# Side-chain edits in a minibinder against a thioesterase

Our target was a thioesterase.

Target sequence: MSSDMYRHVFEMVLPIRWADMDAFQHVNNVVYFRYMEQVRVSWFETLRLPVPDESGCGPVIVSAHMDFLRQLRYPGDVRGTMRIGKPGRSSLDSRFELTRTDAPNELVAQGGAKIVWVDYDAGKSVPLPKALLAALE

Starting binder sequence: HEEDKVVDFSLLDFLDPELRERMKEIFRRARRAMRRFGRSDEEMREIARLVIRILRRRFGGATEEDKGVDPNMYVPIDLGNTMIYLGFQRIVR

Predicted starting complex, target first:
């Protein structure tokens, strides 16, 4: 229902690693969160956002969630897609979708993360970086 | 509201107002999700207590009792086909 409030900002393909599987020969659910993290970090890199920046400020993930809809197995690749809701002063609400590249119509997982920009030393929220806001206009 | 009775939000008063409101909403949503899956309010209280200790380590207000908590730790809520993590992690490099 909230997808019309979210805009696509980034996607990438990631290999499924053999080592991502647990003893039951499926990608461990924790690894799905690592796919989401990688997509997020890669998006920040395209915006040239240092983490932390020169002032010691950067993002923290205050919550994350994932619905695991289909199991994954090596070999293969996944496509991770990230969407962002309307930014706050210091916060972003992100959504994530994961599919196999060889089965793009079959959603494997969906989730999201709430991100807040903080001064790591002061422990206080700070405004989102200008480069990030410009990318969302 | 019942979500407010499960977690004592006055324990978040050390946070700046924007982060405090964000955390309140996160706790309310987590509690609603846990209720949908039959989890108890007592379990939610224990999770919230741990998350608040993490927040105190990260954003101030920590006591000696909090020093054993890793401020980069997150608390998992495993609901089967849904997983929620609460806590604070810096983006992994």
């Amino acid at each position: 229902m909230s997808s019309d409030m979210y805009r696509h900002v980034f996607e990438m393909v990631l290999p499924i690693r053999w080592a991502d599987m647990d003893a039951f020969q499926h990608v461990n659910n924790v690894v799905y969160f690592r796919y989401m993290e990688q997509v997020r970090v890669s998006w920040f890199e395209t915006l040239r956002l240092p983490v932390p920046d020169e002032s010691g400020c950067g993002p923290v993930i205050v919550s994350a969630h994932m619905d695991f809809l289909r199991q994954l197995r090596y070999p293969g690749d996944v496509r991770g897609t990230m969407r962002i809701g309307k930014p706050g002063r210091s916060s972003l609400d992100s959504r994530f979708e994961l599919t196999r590249t060889d089965a793009p119509n079959e959603l494997v997982a969906q989730g999201g993360a709430k991100i807040v920009w903080v001064d790591y030393d002061a422990g206080k929220s700070v405004p989102l970086p200008k480069a990030l806001l410009a990318a969302l206009e | 509201h019942e979500e407010d009775k499960v977690v004592d939000f006055s324990l978040l008063d050390f946070l700046d107002p924007e982060l405090r409101e964000r955390m309140k909403e996160i706790f309310r949503r987590a509690r609603r999700a846990m209720r949908r899956f039959g989890r108890s309010d007592e379990e939610m209280r224990e999770i919230a207590r741990l998350v608040i200790r993490i927040l105190r380590r990260r954003f101030g207000g920590a006591t000696e009792e909090d020093k054993g908590v890793d401020p980069n730790m997150y608390v998992p809520i495993d609901l089967g086909n849904t997983m929620i993590y609460l806590g604070f992690q810096r983006i992994v490099r």

Nothing here was measured in a lab: both the structures and the verdicts came from computer predictions.

## 1. E18→D and I84→V

Let's begin with a pair of binder edits, E18→D and I84→V, which roughly matched the starting design, our baseline, in predicted binding.

In helix 3, E18 had formed a salt bridge with target R89 and hydrogen bonds with target S90. The shorter D18 kept one of those hydrogen bonds and merely rested against R89. In strand 2, V84 only grazed target H65, where isoleucine had packed. A new hydrogen bond from binder R22 to target S91 may have offset these losses. The baseline stayed.

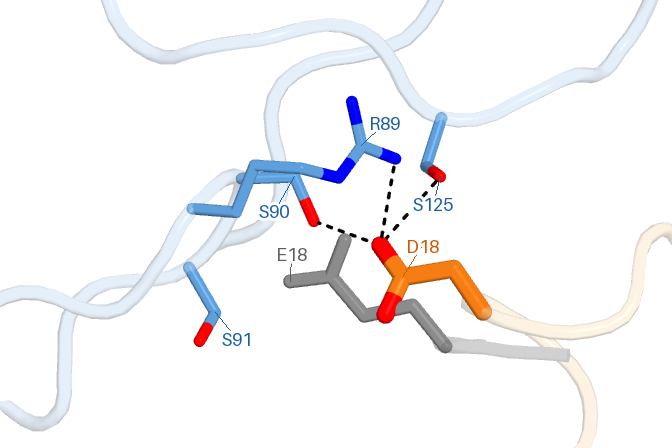
E18→D, with the old side chain in gray, the new one in orange, and target R89, S90, S91 and S125 in blue. The close-ups each come from a single predicted structure, whose polar contacts are dashed; a bond that most other predictions lack is treated as absent in the text.

## 2. D16→N

The D16→N mutant was predicted to bind far worse than the baseline.

From a binder loop, D16 had hydrogen-bonded to both the backbone and the side chain of target S125. With asparagine, the binder could not be placed reliably. Asparagine is about the same size, but neutral, with a donor replacing one acceptor oxygen, so this site probably depended on the carboxylate.

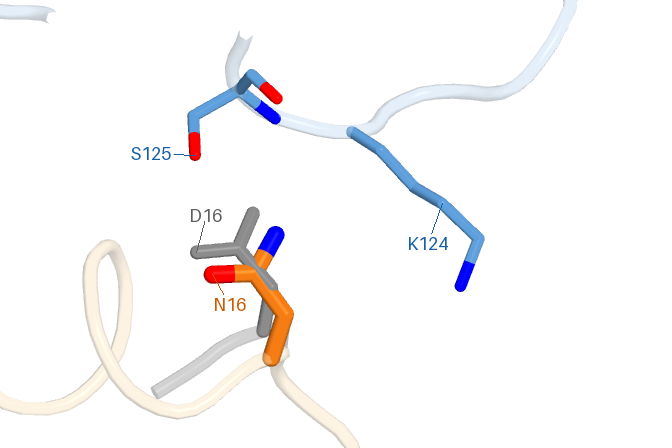
D16→N beside target K124 and S125.

## 3. E18→N

Here's what E18→N did to this binder: it lowered predicted affinity.

The salt bridge to target R89 and the hydrogen bonds to target S90 gave way to glancing contacts. Compare this with the similarly sized aspartate tolerated in the first mutant: charge seemed to matter more than length. E18 stayed.

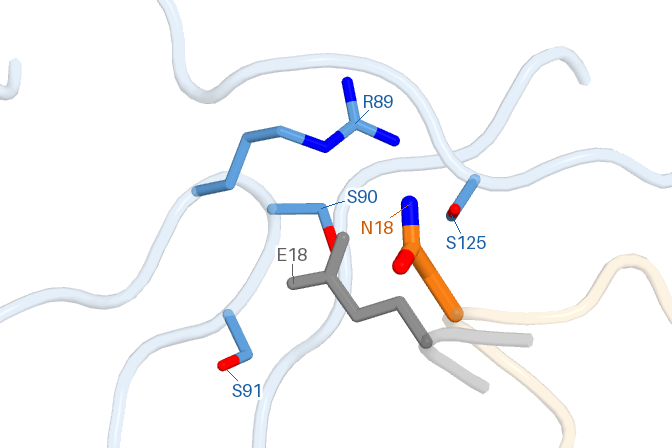
E18→N near target R89, S90, S91 and S125.

## 4. F88→A

F88→A probably improved binding, and by a large predicted margin. It became the new baseline.

In the loop after strand 2, F88 had lain against target V60 and V62, whereas alanine hardly reached the target. Yet contacts appeared elsewhere: binder R22 hydrogen-bonded to target S91, and binder M23 and L86 packed against target V62 and S63, respectively. My reading is that the bulky ring had kept the rest of the binder from settling in.

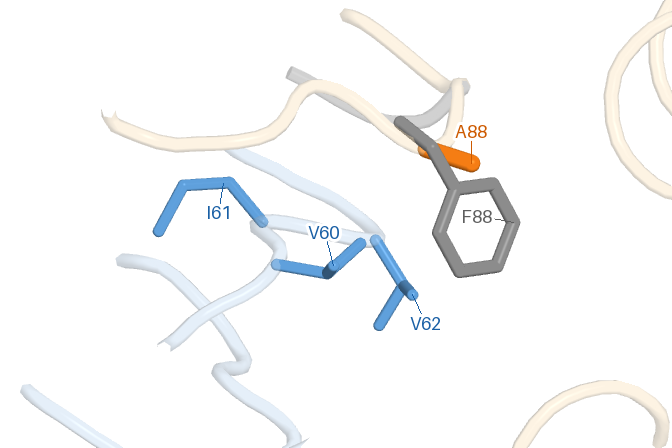
F88→A alongside target V60, I61 and V62.

## 5. E18→D and Y85→L

Next the binder was changed by E18→D and Y85→L. What followed was stronger predicted binding, and both edits entered the baseline.

D18 kept the salt bridge to target R89 and one hydrogen bond to target S90. On strand 2, L85 did what tyrosine had done, packing against target F33 and pairing its backbone with target A64. Binder Y74 gained contact with target I61, while binder R22 lost its hydrogen bond. Leucine may have suited that hydrophobic spot better, but the contacts did not clearly explain the gain, and neither edit was tested alone.

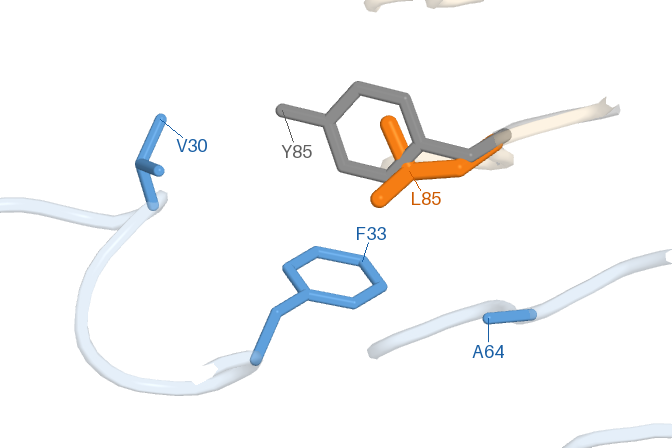
Y85→L with target V30, F33 and A64.

## 6. D18→N and I91→F

Together, D18→N and I91→F fell far short of the baseline in predicted binding.

No trustworthy pose emerged. N18 removed the charge facing target R89, and asparagine had already fared poorly there. Loop residue I91 had nestled among target V51, P59 and I61, where a rigid ring might have been too large. We couldn't divide the blame, and neither edit was kept.

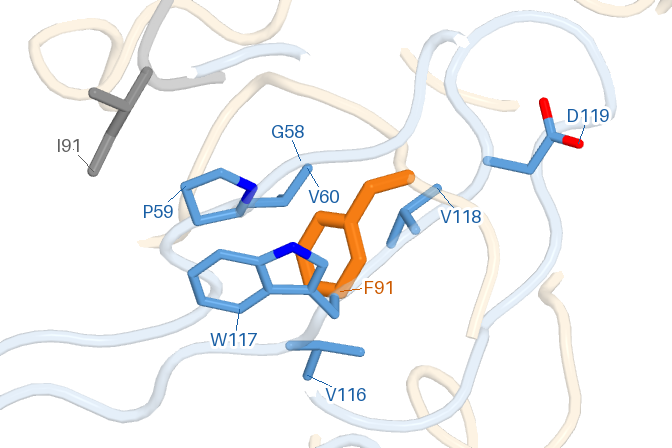
I91→F, with the mutant laid onto the earlier design's pose, near target P59, V60, V116 and V118.

## 7. M83→Q, Q89→E, R90→M and I91→L

The mutant carrying M83→Q, Q89→E, R90→M and I91→L was predicted to bind about as well as the baseline, which stayed.

On strand 2, Q83 preserved the packing against target F33 and F68 and the backbone bond to target M66. In the following loop, E89 kept its backbone bond to target I61, despite approaching the like charge of target E37. Binder M90 still leaned on target Y120, without arginine's hydrogen bond, and L91 met target V41, F44 and P59. The surviving backbone pairing may explain why so much change was tolerated.

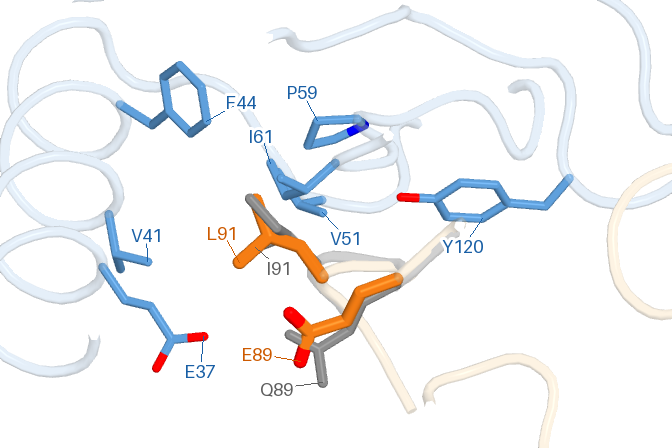
I91→L and Q89→E among target E37, V41, F44, P59 and I61.

## 8. D78→N and I91→L

What did D78→N and I91→L do? They left predicted affinity essentially unchanged, and neither was carried forward.

Position 78, in binder strand 1, made no lasting target contact either way. L91 kept target P59 and traded target V51 and I61 for V41 and F44. Its backbone hydrogen bonds went, as did binder Y74's packing. Apparently, one set of hydrophobic contacts could stand in for another.

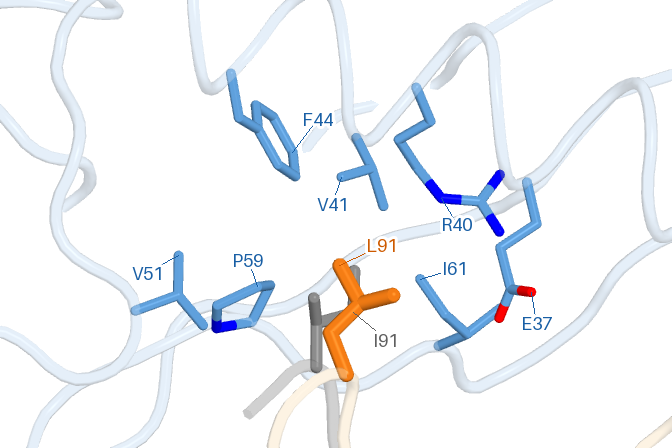
I91→L amid target V41, F44, V51, P59 and I61.

## 9. D16→N, Y74→F, L86→W and I91→F

D16→N, Y74→F, L86→W and I91→F were predicted to impair binding severely, so the baseline held.

Binder Y74 had touched target I61, L86 had touched target S63, and I91 had sat by target P59. Now there was no dependable pose to inspect. Remember that D16→N, facing target S125, had been very damaging alone, so this mutant told us little about the three aromatic edits.

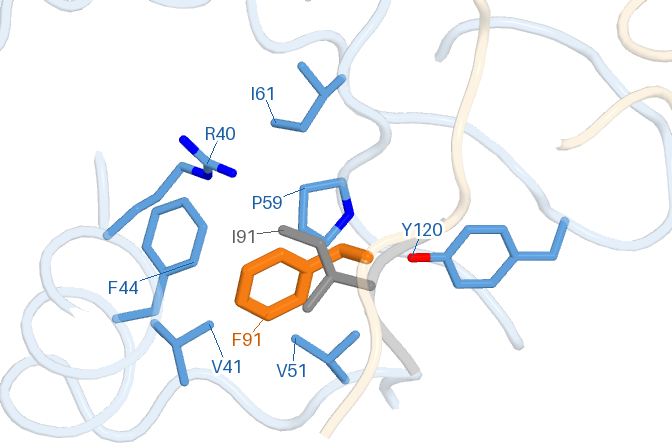
I91→F with target V41, F44, V51, P59, I61 and Y120.

## 10. L19→I and E25→L

Helix 3 was changed by L19→I and E25→L. The result was a large drop in predicted binding, and both were discarded.

L19 had packed against target V116, and E25 had brushed target K114. Neither replacement held a contact, and the binder shifted. New contacts through binder R29 and V69 came with the loss of D16's hydrogen bonds and D18's salt bridge. Perhaps isoleucine, which branches close to the backbone, fitted this helix poorly, but the lost charge at 25 could also have mattered.

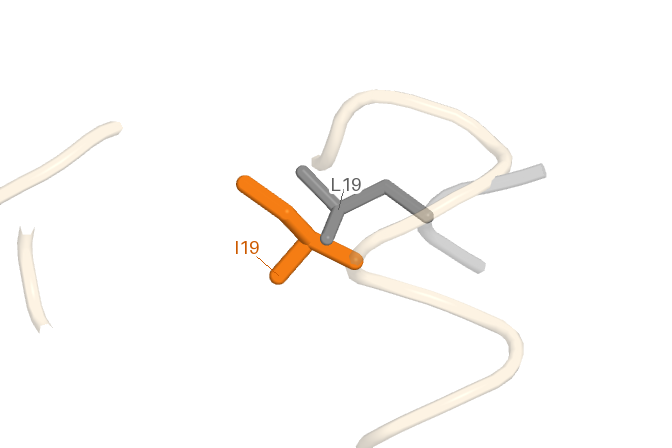
L19→I, with the old binder laid onto the new pose and no target residue close enough to draw.

## 11. R22→I, L85→Y, A88→F and R90→L

The set R22→I, L85→Y, A88→F and R90→L underperformed the baseline in the predictions and was dropped.

In helix 3, I22 gained packing against target S91, K114 and V116, while on the strand Y85 kept leucine's contacts. But L90 let go of target Y120, and the restored F88 only skimmed the surface. Binder L86 also lost target S63, a contact that had arrived with alanine at 88. That fitted the idea of an obstructing ring, without isolating it.

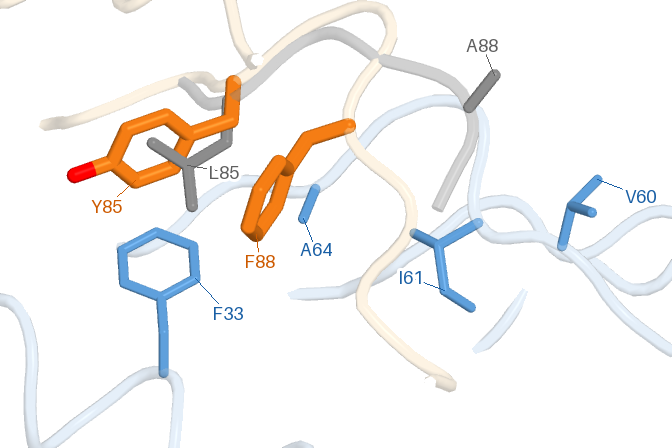
L85→Y and A88→F beside target F33, V60, I61 and A64.

## 12. D18→E, R22→I, F37→H and Y74→L

The mutant with D18→E, R22→I, F37→H and Y74→L was predicted to bind better, and all four edits joined the baseline.

E18 kept the salt bridge, added packing against target R89 and reached the backbone of target S90 again. Where R22 had scarcely met the target, I22 packed against target K114 and V116. Binder position 37 remained off the interface, and loop residue L74 had less contact with target I61 than tyrosine had. The edits at 18 and 22 offered a plausible explanation, though the credit belonged to the set.

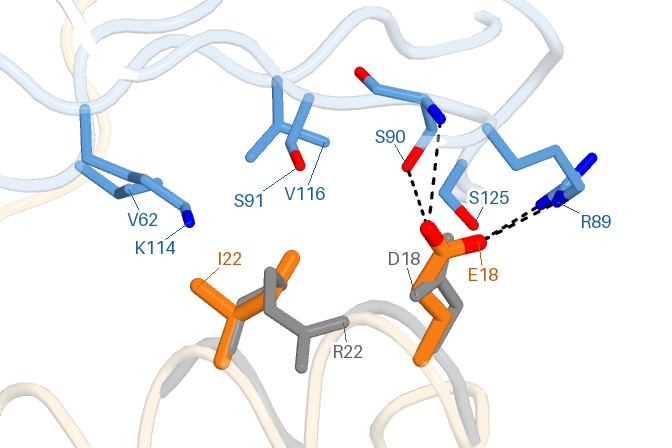
D18→E and R22→I facing target R89, S90, S91, K114 and V116.

## 13. N81→M, I84→K, Q89→K and R90→F

Here's what N81→M, I84→K, Q89→K and R90→F did: they sharply lowered predicted affinity.

On either side of strand 2, N81 and Q89 had made backbone bonds to target F68 and I61. Both bonds vanished as the pose shifted, along with the one from binder M83 to target M66. M81 still touched target F68, but K84, K89 and F90 found no stable partners. The strand pairing seemed to have come undone, and the baseline stayed.

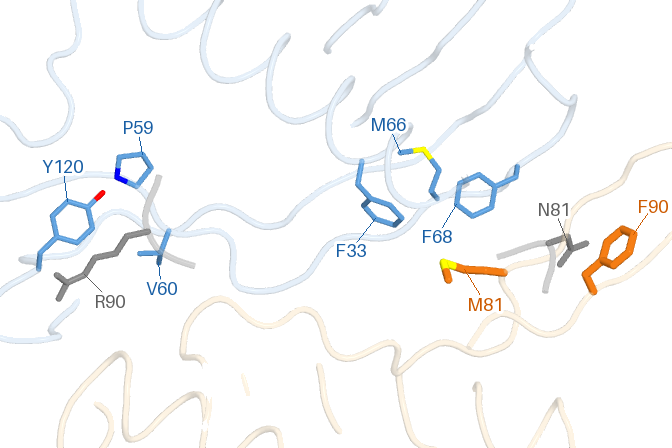
N81→M and R90→F with target F33, P59, V60, M66, F68 and Y120.

## 14. N81→I

N81→I alone probably impaired binding, with a large predicted loss, and was not kept.

The backbone bond to target F68 disappeared, and the damage spread: binder T82 lost its hydrogen bond to target D67, and M83 its bond to target M66. Why should a side chain matter to backbone bonds? Asparagine readily adopts turn conformations that isoleucine resists, so it may have shaped the loop leading into the strand.

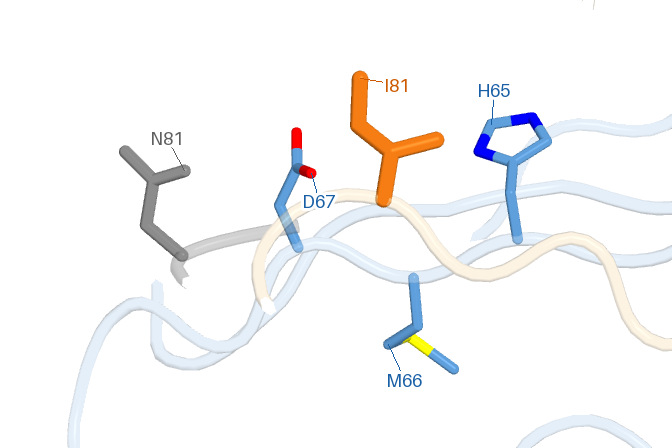
N81→I, with the old binder laid onto the new pose, near target H65, M66 and D67.

## 15. L74→I

The binder was then changed by L74→I, with no net effect on predicted binding.

L74 had only grazed target I61, and isoleucine made no consistent contact. Binder L85 also lost its packing against target A64, at no evident cost. This loop side chain seemed to contribute little, and leucine stayed.

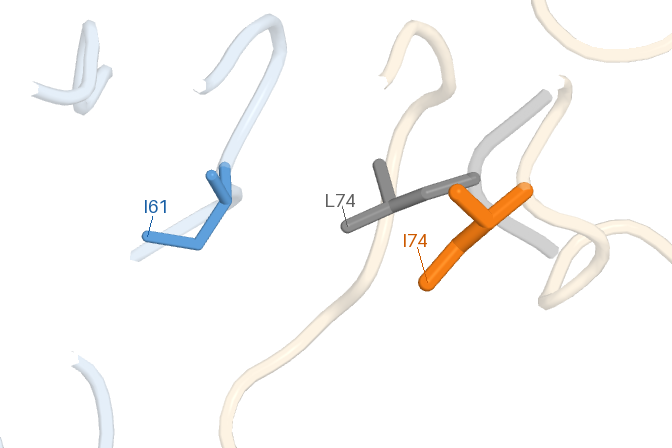
L74→I near target I61.

## 16. E18→D and I91→A

The pair E18→D and I91→A came out about level with the baseline in predicted binding and did not replace it.

D18 retained the salt bridge to target R89 but missed the backbone of target S90. A91 gave up target F44 and V51, yet still touched target P59 and I61 and gained a backbone bond to P59. Filling that hydrophobic patch completely appeared to be optional.

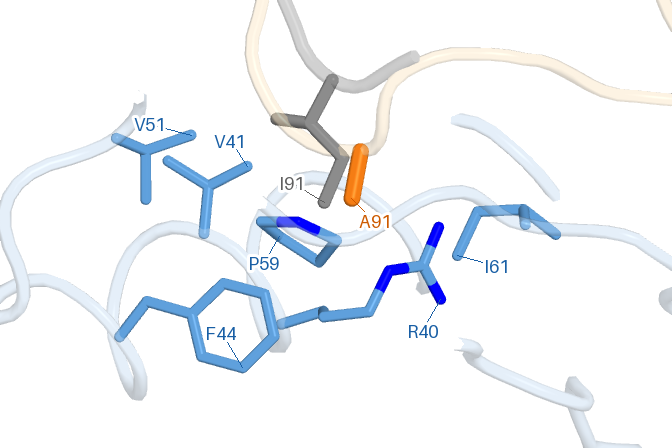
I91→A among target F44, V51, P59 and I61.

## 17. I26→V and I84→F

The mutant with I26→V and I84→F was expected to bind about as well as the baseline, which was retained.

In helix 3, the smaller V26 kept target S63 but lost target V62. On the strand, F84 packed against target H65, which isoleucine had only brushed, and binder R29 engaged that histidine too. Gains and losses may have cancelled.

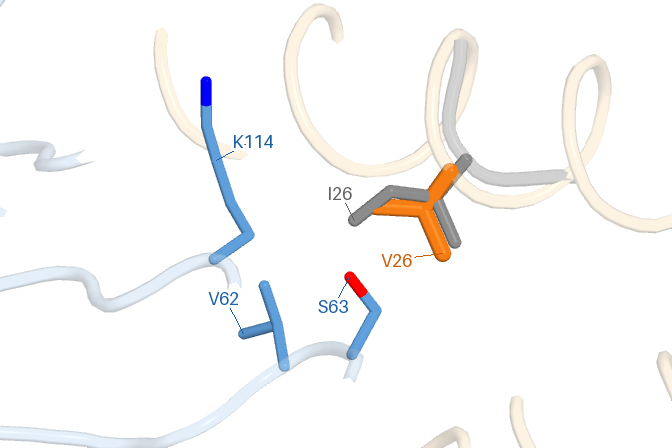
I26→V beside target V62, S63 and K114.

## 18. F14→I

And what did F14→I do? It kept predicted affinity about the same.

Neither side chain made a persistent target contact from this binder loop, so exchanging one hydrophobic residue for another presumably left the interface alone. F14 stayed.

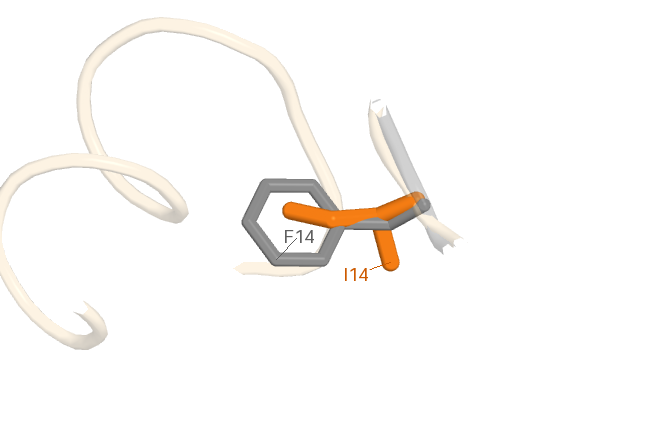
F14→I, with no target residue near enough to be drawn.

## What the predictions favored

The best design overall was mutant 12, predicted to bind far better than the start. It carried R22→I, F37→H, Y74→L, Y85→L and F88→A, with position 18 back at glutamate.

Final binder sequence: HEEDKVVDFSLLDFLDPELREIMKEIFRRARRAMRRHGRSDEEMREIARLVIRILRRRFGGATEEDKGVDPNMLVPIDLGNTMILLGAQRIVR

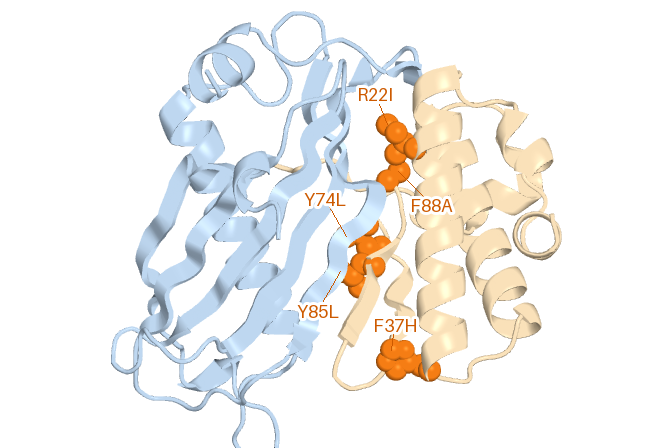
The whole final complex, with the target in pale blue, the binder in pale orange and side chains that differ from the start as orange spheres.

So what did this target want? First, the predictions favored two acidic anchors on the binder: aspartate at 16 for target S125, and glutamate or aspartate at 18 for target R89 and S90.

Second, they favored backbone pairing between binder residues 81 to 89 and target I61 to F68. That went best with asparagine at 81 and a small alanine at 88, the clearest single gain. Binder M83 and L85 covered target F33.

Third, they favored hydrophobic packing around that pairing. Binder L19, I22, M23 and I26 formed a helical face against the region of target V62 and V116. At binder 91, near target P59, isoleucine, leucine and alanine all served.

They disfavored neutralizing either anchor, putting a hydrophobic residue at 81 and keeping phenylalanine at 88. Phenylalanine at 91 and isoleucine at 19 also looked risky, although we saw each only in the company of other edits.